# Fitting an antibody to a cytochrome b5 domain

The surface this antibody covers is a patchwork of short helices and loops, with hydrophobic side chains set among polar ones. It belongs to a cytochrome b5 heme-binding domain-containing protein from Microsporidia.

Target sequence: MDLIRWSREKHRDPSFAPLTADEVSKHNRSDDCWIIMDGVVYDVTDFLRLHPGGVDTIMEYAGKDCTDAFNQAHGYINKNELLFNSIVGVVVER

Starting antibody, heavy-chain and light-chain variable domains: VH: QVQLVQSGGGLVQPGGSLRVSCAASGFTFSRFYMDWVRQAPGKGFEWVGRSRNKKDNYTTEYAASVRGRFTISRHTSEDLLYLELNTVKTEDTAVYFCARAPDPDFGFGPNVNLLPIWGQGTMVTVSS VL: DIQMTQSPSSVSASVGDRVIITCRASQGIDDDLAWYQQKPGRAPRLLIYDASLLASGVPSRFSGRGSGTEFTLTINSLQPEDFATYYCQQLDSLPITFGGGTKVEIK

Backbone model:
């Protein structure tokens, strides 16, 4: 797995548009996968496409909040440096 | 809250045996590869071996220097990782660390050979 | 097995100095390299993974570069808490192998 190459090659501008949890939950397939971490929504579809093996754990959280699972597994990762260009919105509860 | 707490260790004669333990908490133990790494006094690190995760049937891998003499195992219901040192030599004198490798099935993680979480270490002394 | 060679073995430096530590791999390992800090009597702490990615909670005065066979760890403006031994580790293949360490000492 090559997080540096994936991160460096991602050129999509981030979006901070408001999203509901219901909207995010619809993105729950391997070809359309969003996850929520600390209220921020990330589109990780391209990552899953590039690394189809070794993604079973993340697919359990497709369309869902994976904050606790991510922090347990990868608390050493600086999410803002690695996933900034994957941001598609922020979760709002209103 | 992710924590590895080690116990065991101590003095053992050459040719003897000893078991060291590593208690895991704060994460799903069965999902992670777990490694043993040792550091001889005043020296650098030597990787000892690995226990793969439940999905890989907890299969093990060993450095050539310990293969056939050391055994890595888990007590899965108690979240304990073990290293059994058998037929020990004076060269086995070291601080033994357990370490948690990444979950190989949680994407975004770096290479599974990274060791981001370490226990506090347990000293094993093989007296001549 | 991939041998990792670190230099220098030790360096004497003052607070505020820039310290550069070099790690060489016996064969190409792309960016599959990590740096650790270890203080006496303690477990190592991850500083940098994948050659250049700073681990969470590590101060920005630490930086890593390199690919292939040659890698550096740079400490810009050394602080009192940075006096420690630093190790590189290749991530490419088993067996996991480490450099011999670089002890950074106060001058």
């Amino acid at each position: 797995m090559d997080l540096i190459r994936w991160s460096r090659e991602k050129h999509r501008d981030p979006s901070f548009a408001p999203l509901t949890a219901d909207e995010v939950s619809k993105h729950n397939r391997s070809d359309d996968c969003w996850i929520i971490m600390d209220g921020v929504v990330y589109d990780v579809t391209d990552f899953l496409r590039l690394h189809p093996g070794g993604v079973d754990t993340i697919m359990e959280y497709a369309g869902k909040d994976c904050t606790d699972a991510f922090n347990q597994a990868h608390g050493y990762i600086n999410k803002n440096e690695l996933l900034f260009n994957s941001i598609v919105g922020v979760v709002v509860e209103r | 809250q992710v924590q590895l707490v080690q116990s065991g260790g101590g003095l053992v004669q050459p040719g003897g045996s000893l078991r060291v333990s590593c208690a895991a908490s704060g994460f799903t133990f069965s999902r992670f590869y777990m490694d043993w790494v040792r550091q001889a006094p005043g020296k650098g690190f030597e990787w000892v071996g690995r226990s793969r995760n439940k999905k890989d049937n907890y299969t093990t891998e060993y450095a050539a220097s310990v293969r056939g003499r050391f055994t890595i195992s888990r007590h899965t219901s108690e979240d304990l990782l073990y290293l059994e040192l058998n037929t020990v030599k004076t060269e086995d004198t070291a601080v033994y660390f357990c370490a948690r490798a990444p979950d190989p099935d949680f994407g975004f993680g770096p290479n599974v050979n990274l060791l981001p979480i370490w226990g506090q270490g347990t000293m094993v002394t093989v007296s001549s | 097995d991939i041998q990792m060679t670190q230099s220098p073995s030790s360096v004497s430096a003052s607070v505020g100095d820039r310290v550069i530590i070099t790690c060489r791999a016996s064969q190409g390992i792309d960016d599959d390299l990590a740096w650790y800090q270890q203080k006496p009597g303690r477990a190592p702490r991850l500083l940098i993974y994948d050659a250049s990615l700073l681990a969470s909670g590590v101060p920005s005065r630490f930086s890593g570069r390199g690919s292939g066979t040659e890698f550096t760890l740079t400490i810009n403006s050394l602080q009192p808490e940075d006096f420690a031994t630093y190790y590189c580790q290749q991530l490419d293949s088993l067996p996991i192998t480490f450099g011999g360490g670089t002890k950074v000492e106060i001058k």

Residues are numbered sequentially along each chain, without an antibody numbering scheme. All structures and outcomes here are computed, not measured, by comparing predicted interfaces. Each trial modifies the baseline, the best design up to that point.

## CDR-H3 and the neighboring light chain

Q: Trial 1 combines heavy-chain P102I and F106G with light-chain D30Y. P102 grazes the target's H74 and Y76, F106 rests against its T57, A69, F70, A73 and H74, and D30 has no regular partner. How does this fare?

A: It ranks lower, and the prediction cannot place it reliably. Glycine removes a well-engaged ring and loosens the backbone, a plausible cause, though the substitutions are not tested separately.

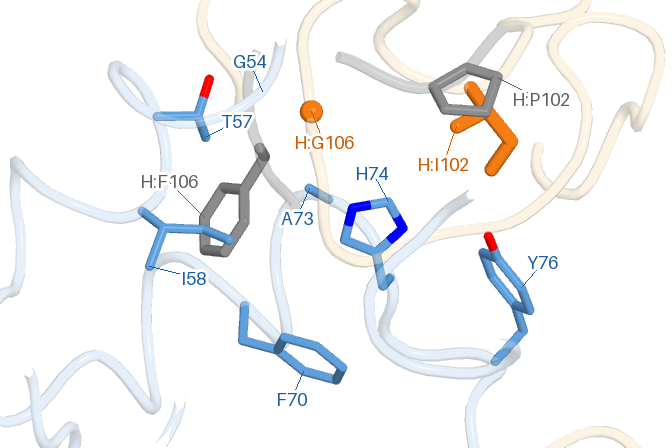
Heavy-chain F106G and P102I near the target's T57, F70, H74 and Y76, with old side chains gray, new ones orange and target residues blue. The close-ups each come from a single predicted structure, whose polar contacts are dashed; the description keeps to bonds found in a majority of the models.

Q: Heavy-chain P110 leans on the target's Y76. What does P110E do in trial 2?

A: The ranking is about level, so the baseline stands. Glutamate keeps the contact and hydrogen-bonds to the target's H74 and Y76, while heavy-chain D103 loses its bond to target T57. Gains and losses may cancel.

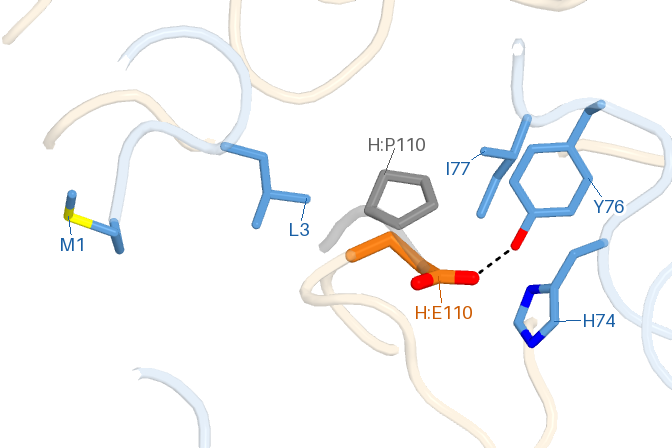
Heavy-chain P110E beside the target's H74, Y76 and I77.

Q: Light-chain L53 touches the target's I4. How does L53K fare in trial 3?

A: It comes out behind in the prediction. Lysine still reaches I4, so no lost contact explains this; a charge may simply suit that hydrophobic neighbor less well.

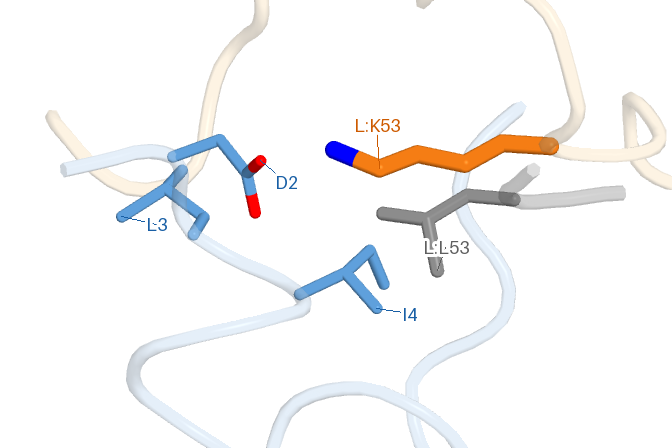
Light-chain L53K with the target's D2, L3 and I4.

Q: Heavy-chain D105 lies against the target's G54 and makes backbone hydrogen bonds with its D56 and T57, close to D56's like charge. What follows from D105F in trial 4?

A: The design ranks far lower, with no dependable placement. The substitution removes a possible repulsion, but a bulky ring probably fits poorly in this arrangement of the loop.

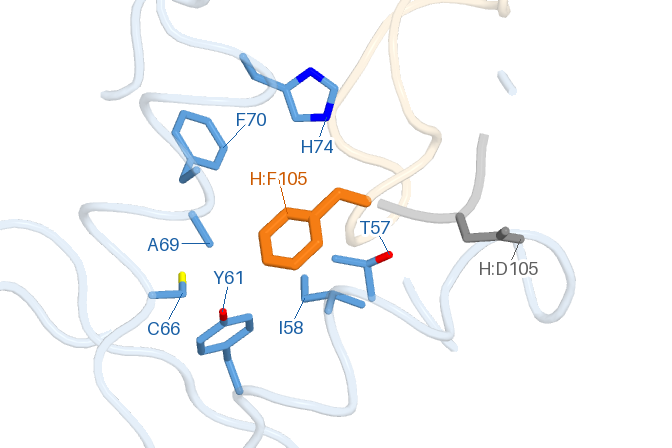
Heavy-chain D105F, laid onto the earlier design's pose, near the target's T57, Y61 and F70.

## The hydrophobic patch and its rim

Q: Trial 5 pairs heavy-chain F27Y and F108I. F27 brushes the target's Q72, while F108 nestles among its L3, W6, I35, V44, F47, I58, F70 and L83. Where does the pair rank?

A: Higher, and both substitutions enter the baseline. Y27 has no consistent partner. I108 keeps the target's V44, F47 and I58 and adds a backbone hydrogen bond to H74, and heavy-chain F106 gains one with target I58. The smaller side chain may let the loop settle better, though Y27 could contribute.

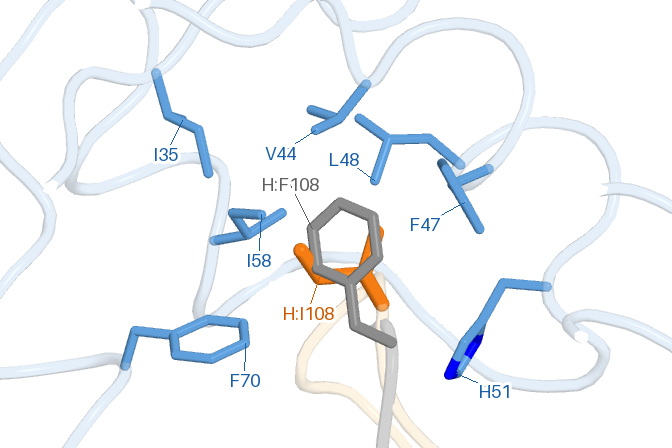
Heavy-chain F108I among the target's V44, F47, I58 and F70.

Q: Trial 6 makes heavy-chain F106Y and G107I, plus light-chain A51L. F106 sits among the target's T57, I58, A69, F70, A73 and H74, G107 bonds to the backbone of its G54, and A51 has no regular partner. What happens?

A: The variant ranks lower. The antibody repositions, and neither Y106 nor L51 holds a contact. I107 reaches the target's F47, G54, I58 and L3 backbone, but heavy-chain K55 loses its salt bridge to target D56. Added bulk at the loop tip may displace the ring at 106.

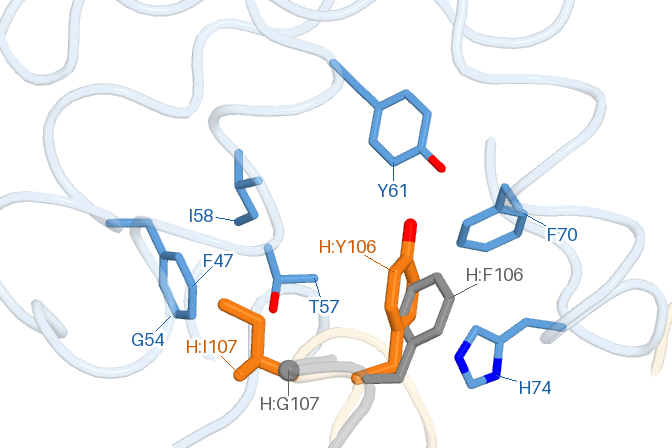
Heavy-chain F106Y and G107I near the target's F47, G54, I58 and F70, with the old binder laid onto the new pose.

Q: Trial 7 changes heavy-chain F106, G107 and I108, the last of which touches the target's V44, F47 and I58. With the other two engaged as before, how do F106M, G107N and I108R fare?

A: They fall far behind in the prediction, which finds no trustworthy arrangement. Burying arginine's charge in a hydrophobic patch is a likely cost, alongside losing the ring and the flexible glycine.

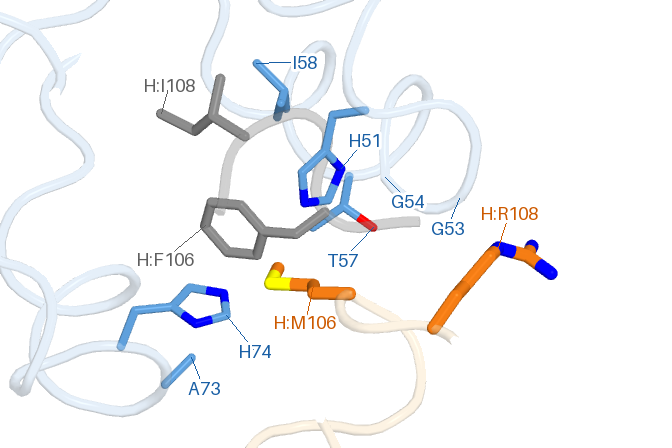
Heavy-chain F106M and I108R with the target's G54, T57, I58 and H74.

Q: Heavy-chain D105 hugs the target's G54, D56 and T57, and heavy-chain L114 meets its Y76. What do D105Y and L114W do in trial 8?

A: The design ranks much lower and cannot be placed with confidence. This echoes trial 4, suggesting crowding at 105, but tryptophan may also disturb the fit around Y76.

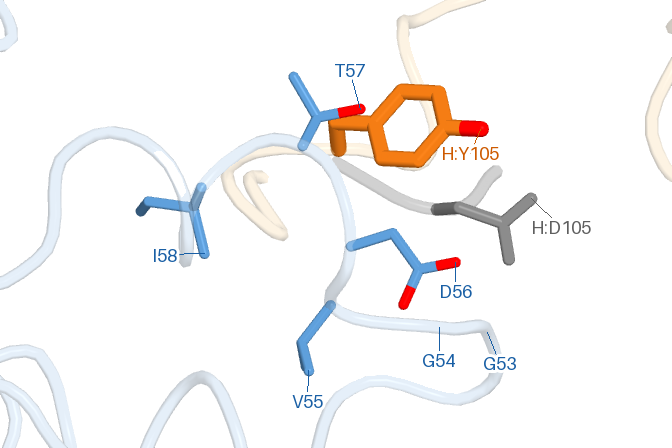
Heavy-chain D105Y, laid onto the earlier design's pose, beside the target's G54, D56 and T57.

Q: Heavy-chain G109 only skims the target's L3, H51, H74 and I77. What comes of G109K in trial 9?

A: It comes out behind. Lysine just grazes the target's D2, and the antibody moves, losing the salt bridges from heavy-chain R31 and K55 to target E60 and D56. The loop may need glycine's small size or backbone freedom here.

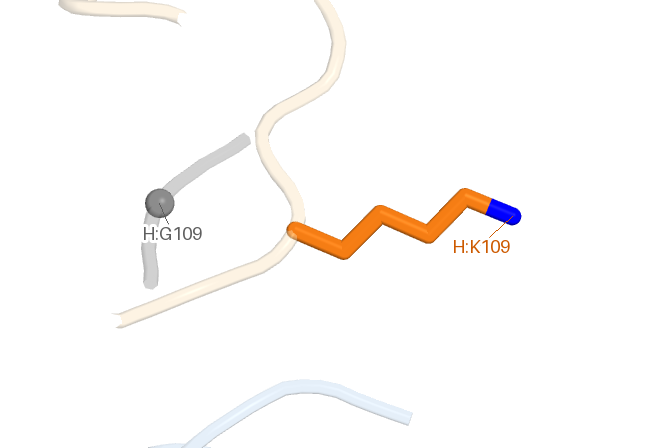
Heavy-chain G109K, with the old binder laid onto the new pose and no target residue close enough to draw.

## Around the target's T57, H74 and Y76

Q: Trial 10 combines heavy-chain F32Y, D103T and D105H. F32 contacts the target's A73, D103 hydrogen-bonds to its T57, and D105 bonds to the backbone of its G54, D56 and T57. How does the combination rank?

A: It ranks higher, and all three are carried forward. The antibody reseats: H105 meets the target's T57 and A73, with a backbone hydrogen bond to H74, while Y32 and T103 make only glancing contacts. Heavy-chain G26 and Y27 engage target Q72, and P102 engages Y76. The salt bridges lost in trial 9 go here too, so they appear dispensable. Removing negative charge near an acidic stretch of the target may help, but no substitution can claim the credit alone.

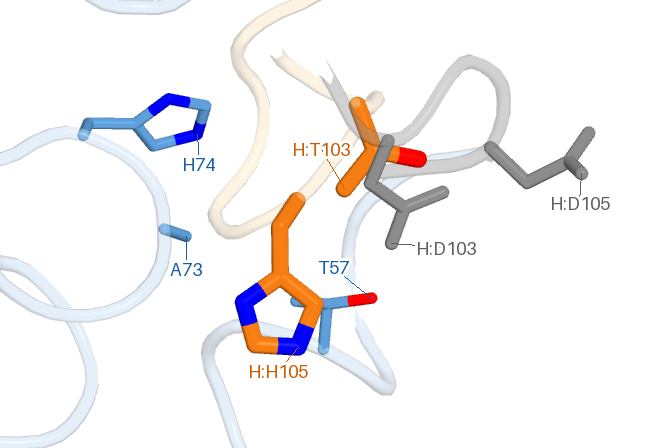
Heavy-chain D105H and D103T by the target's T57, A73 and H74, with the old binder laid onto the new pose.

Q: Light-chain S52 has no lasting contact with the target. What does S52T do in trial 11?

A: The ranking hardly moves, and serine stays. Threonine also finds no partner, so its extra methyl group probably has little to influence.

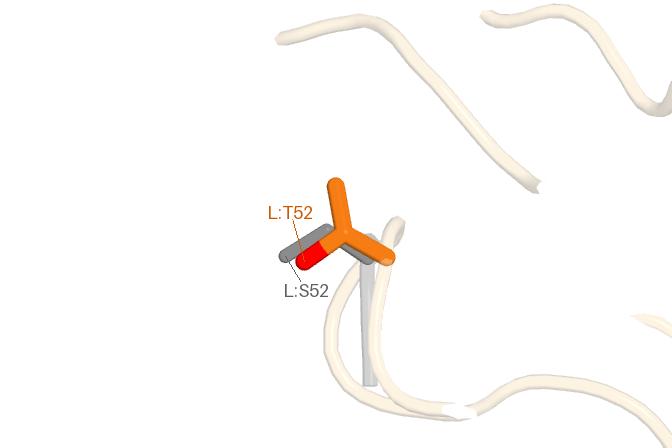
Light-chain S52T, with no target residue close enough to draw.

Q: Trial 12 joins heavy-chain H105F to light-chain Y49N and S56L. H105 touches the target's T57, A73 and H74; Y49 and S56 flank its Y76, S56 with a backbone hydrogen bond. What is the result?

A: The variant ranks lower. F105 keeps histidine's contacts and adds the target's A69, so a ring can be accommodated in this pose. L56 holds Y76 and reaches N78, but N49 loses contact. Weakening the aromatic support for Y76 is one possible cause.

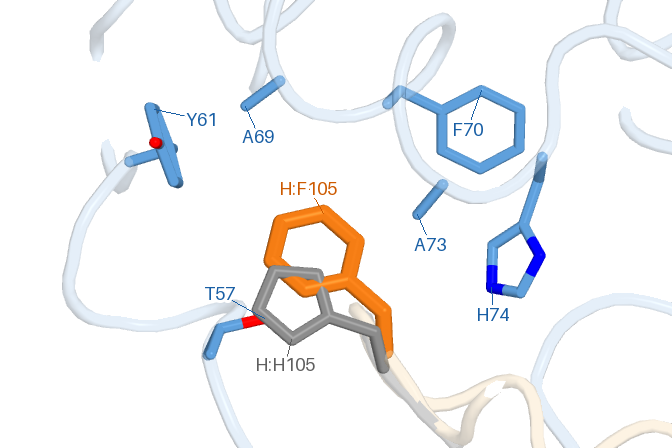
Heavy-chain H105F near the target's T57, A69, A73 and H74.

Q: Trial 13 makes heavy-chain Y32F, T103E and I108F. Y32 brushes the target's Q72 and A73, T103 brushes its H74, and I108 now lies against its I4, F70, H74 and I77. Where does this land?

A: Far behind in the prediction, without a credible placement. Both phenylalanines are starting residues, but the reseated loop may no longer have room for one at 108. Restoring negative charge at 103 could also matter.

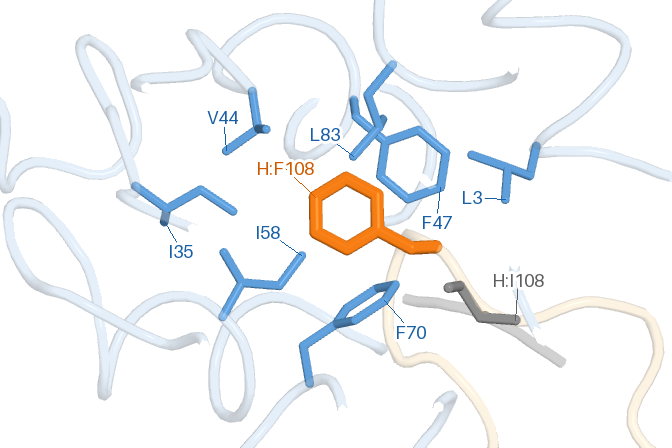
Heavy-chain I108F among the target's L3, F47, I58 and F70.

Q: Heavy-chain H105 rests on the target's T57 and A73 and makes a backbone hydrogen bond to its H74. How does H105S fare in trial 14?

A: It comes out ahead and joins the baseline. Serine gives up A73, keeps T57 and the backbone bond, and adds another hydrogen bond to H74. This lone substitution suggests that a small hydroxyl-bearing side chain suits the spot.

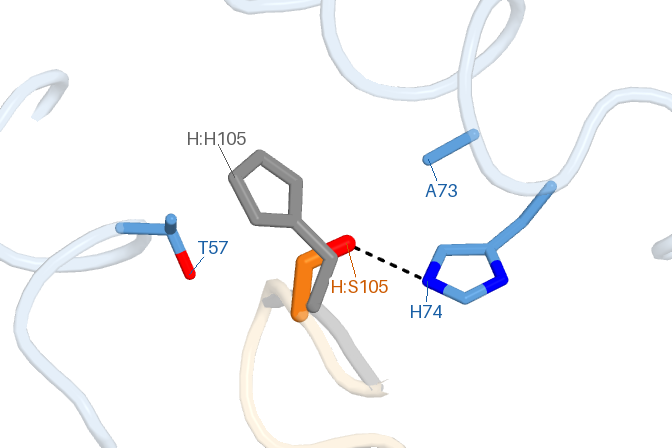
Heavy-chain H105S with the target's T57, A73 and H74.

## The heavy-chain loops and CDR-L2

Q: Heavy-chain T28 grazes the target's Q72, while heavy-chain F106 fits among its T57, I58, Y61, C66, A69 and F70. What do T28G and F106V do in trial 15?

A: The design ranks far lower, and its placement is uncertain. Valine is hydrophobic but probably too short to fill the ring's space, although glycine might also unsettle CDR-H1.

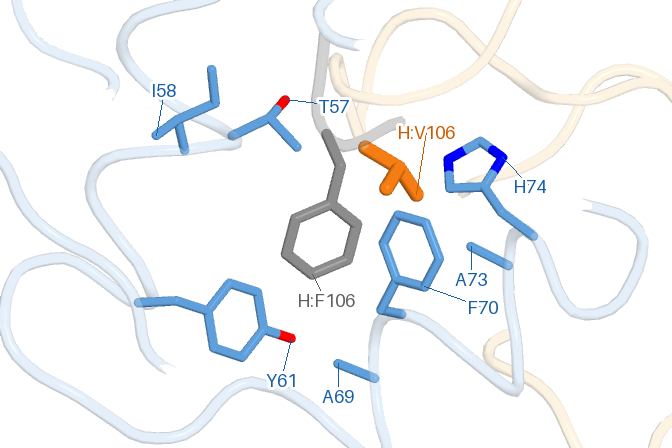
Heavy-chain F106V near the target's T57, I58, Y61, A69 and F70.

Q: Trial 16 combines heavy-chain P102G and S105K with light-chain L53E. P102 contacts the target's Y76, S105 touches its T57 and bonds to H74, and L53 now skims its R8 and L82. How does this compare?

A: It comes out well behind, by a large margin. E53 forms a salt bridge with the target's R8, but G102 loses Y76, K105 lacks serine's extra bond to H74, and heavy-chain G26 and Y27 release target Q72. Those losses, perhaps with a floppier loop, seem to outweigh the new charge pair.

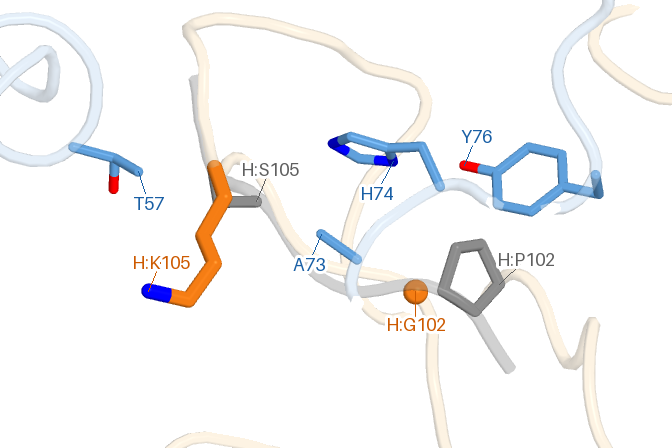
Heavy-chain S105K and P102G by the target's T57, A73, H74 and Y76.

Q: Heavy-chain R100 hydrogen-bonds to the backbone of the target's Q72 and A73, and light-chain S56 holds its Y76. What follows from R100W and S56D in trial 17?

A: The pair ranks lower. D56 on the light chain retains the target's Y76 and adds I77 and N78, but W100 only brushes Q72 and A73, and heavy-chain V2 and G26 lose Q72. Arginine's bonds near the end of that helix are probably hard to replace.

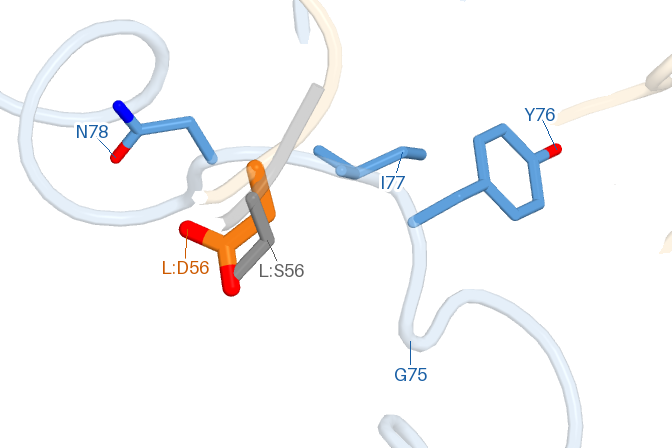
Light-chain S56D beside the target's G75, Y76, I77 and N78.

## What the target asks of a binder

The best design overall comes from trial 14 and carries heavy-chain F27Y, F32Y, D103T, D105S and F108I. It ranks far higher than the start, with a moderately confident predicted interface.

Its sequences: VH: QVQLVQSGGGLVQPGGSLRVSCAASGYTFSRYYMDWVRQAPGKGFEWVGRSRNKKDNYTTEYAASVRGRFTISRHTSEDLLYLELNTVKTEDTAVYFCARAPTPSFGIGPNVNLLPIWGQGTMVTVSS VL: DIQMTQSPSSVSASVGDRVIITCRASQGIDDDLAWYQQKPGRAPRLLIYDASLLASGVPSRFSGRGSGTEFTLTINSLQPEDFATYYCQQLDSLPITFGGGTKVEIK

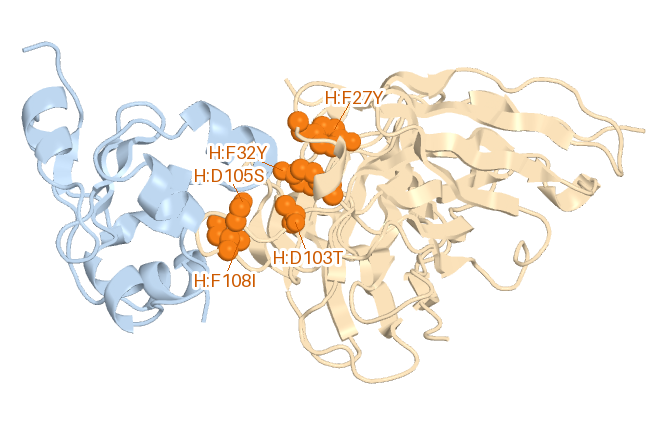
The whole final complex, with the target pale blue, the binder pale orange and side chains that differ from the start as orange spheres.

The predictions favor a CDR-H3 tip with a small polar residue at heavy-chain 105 bonding to the target's H74, phenylalanine at 106 against its I58, Y61 and F70, glycines at 107 and 109, and isoleucine at 108 beside its I4, F70 and I77. Of these, only 105 and 109 are varied alone.

Around that tip, they favor heavy-chain R100 bonding to the target's Q72 and A73 backbone, with V2, G26 and Y27 meeting Q72. The target's Y76 is best enclosed by heavy-chain P102, L114 and P116 and light-chain L46, Y49 and S56.

They disfavor replacing heavy-chain F106, adding bulk at the loop's glycines, putting charge against hydrophobic target residues, and trading central contacts for peripheral salt bridges.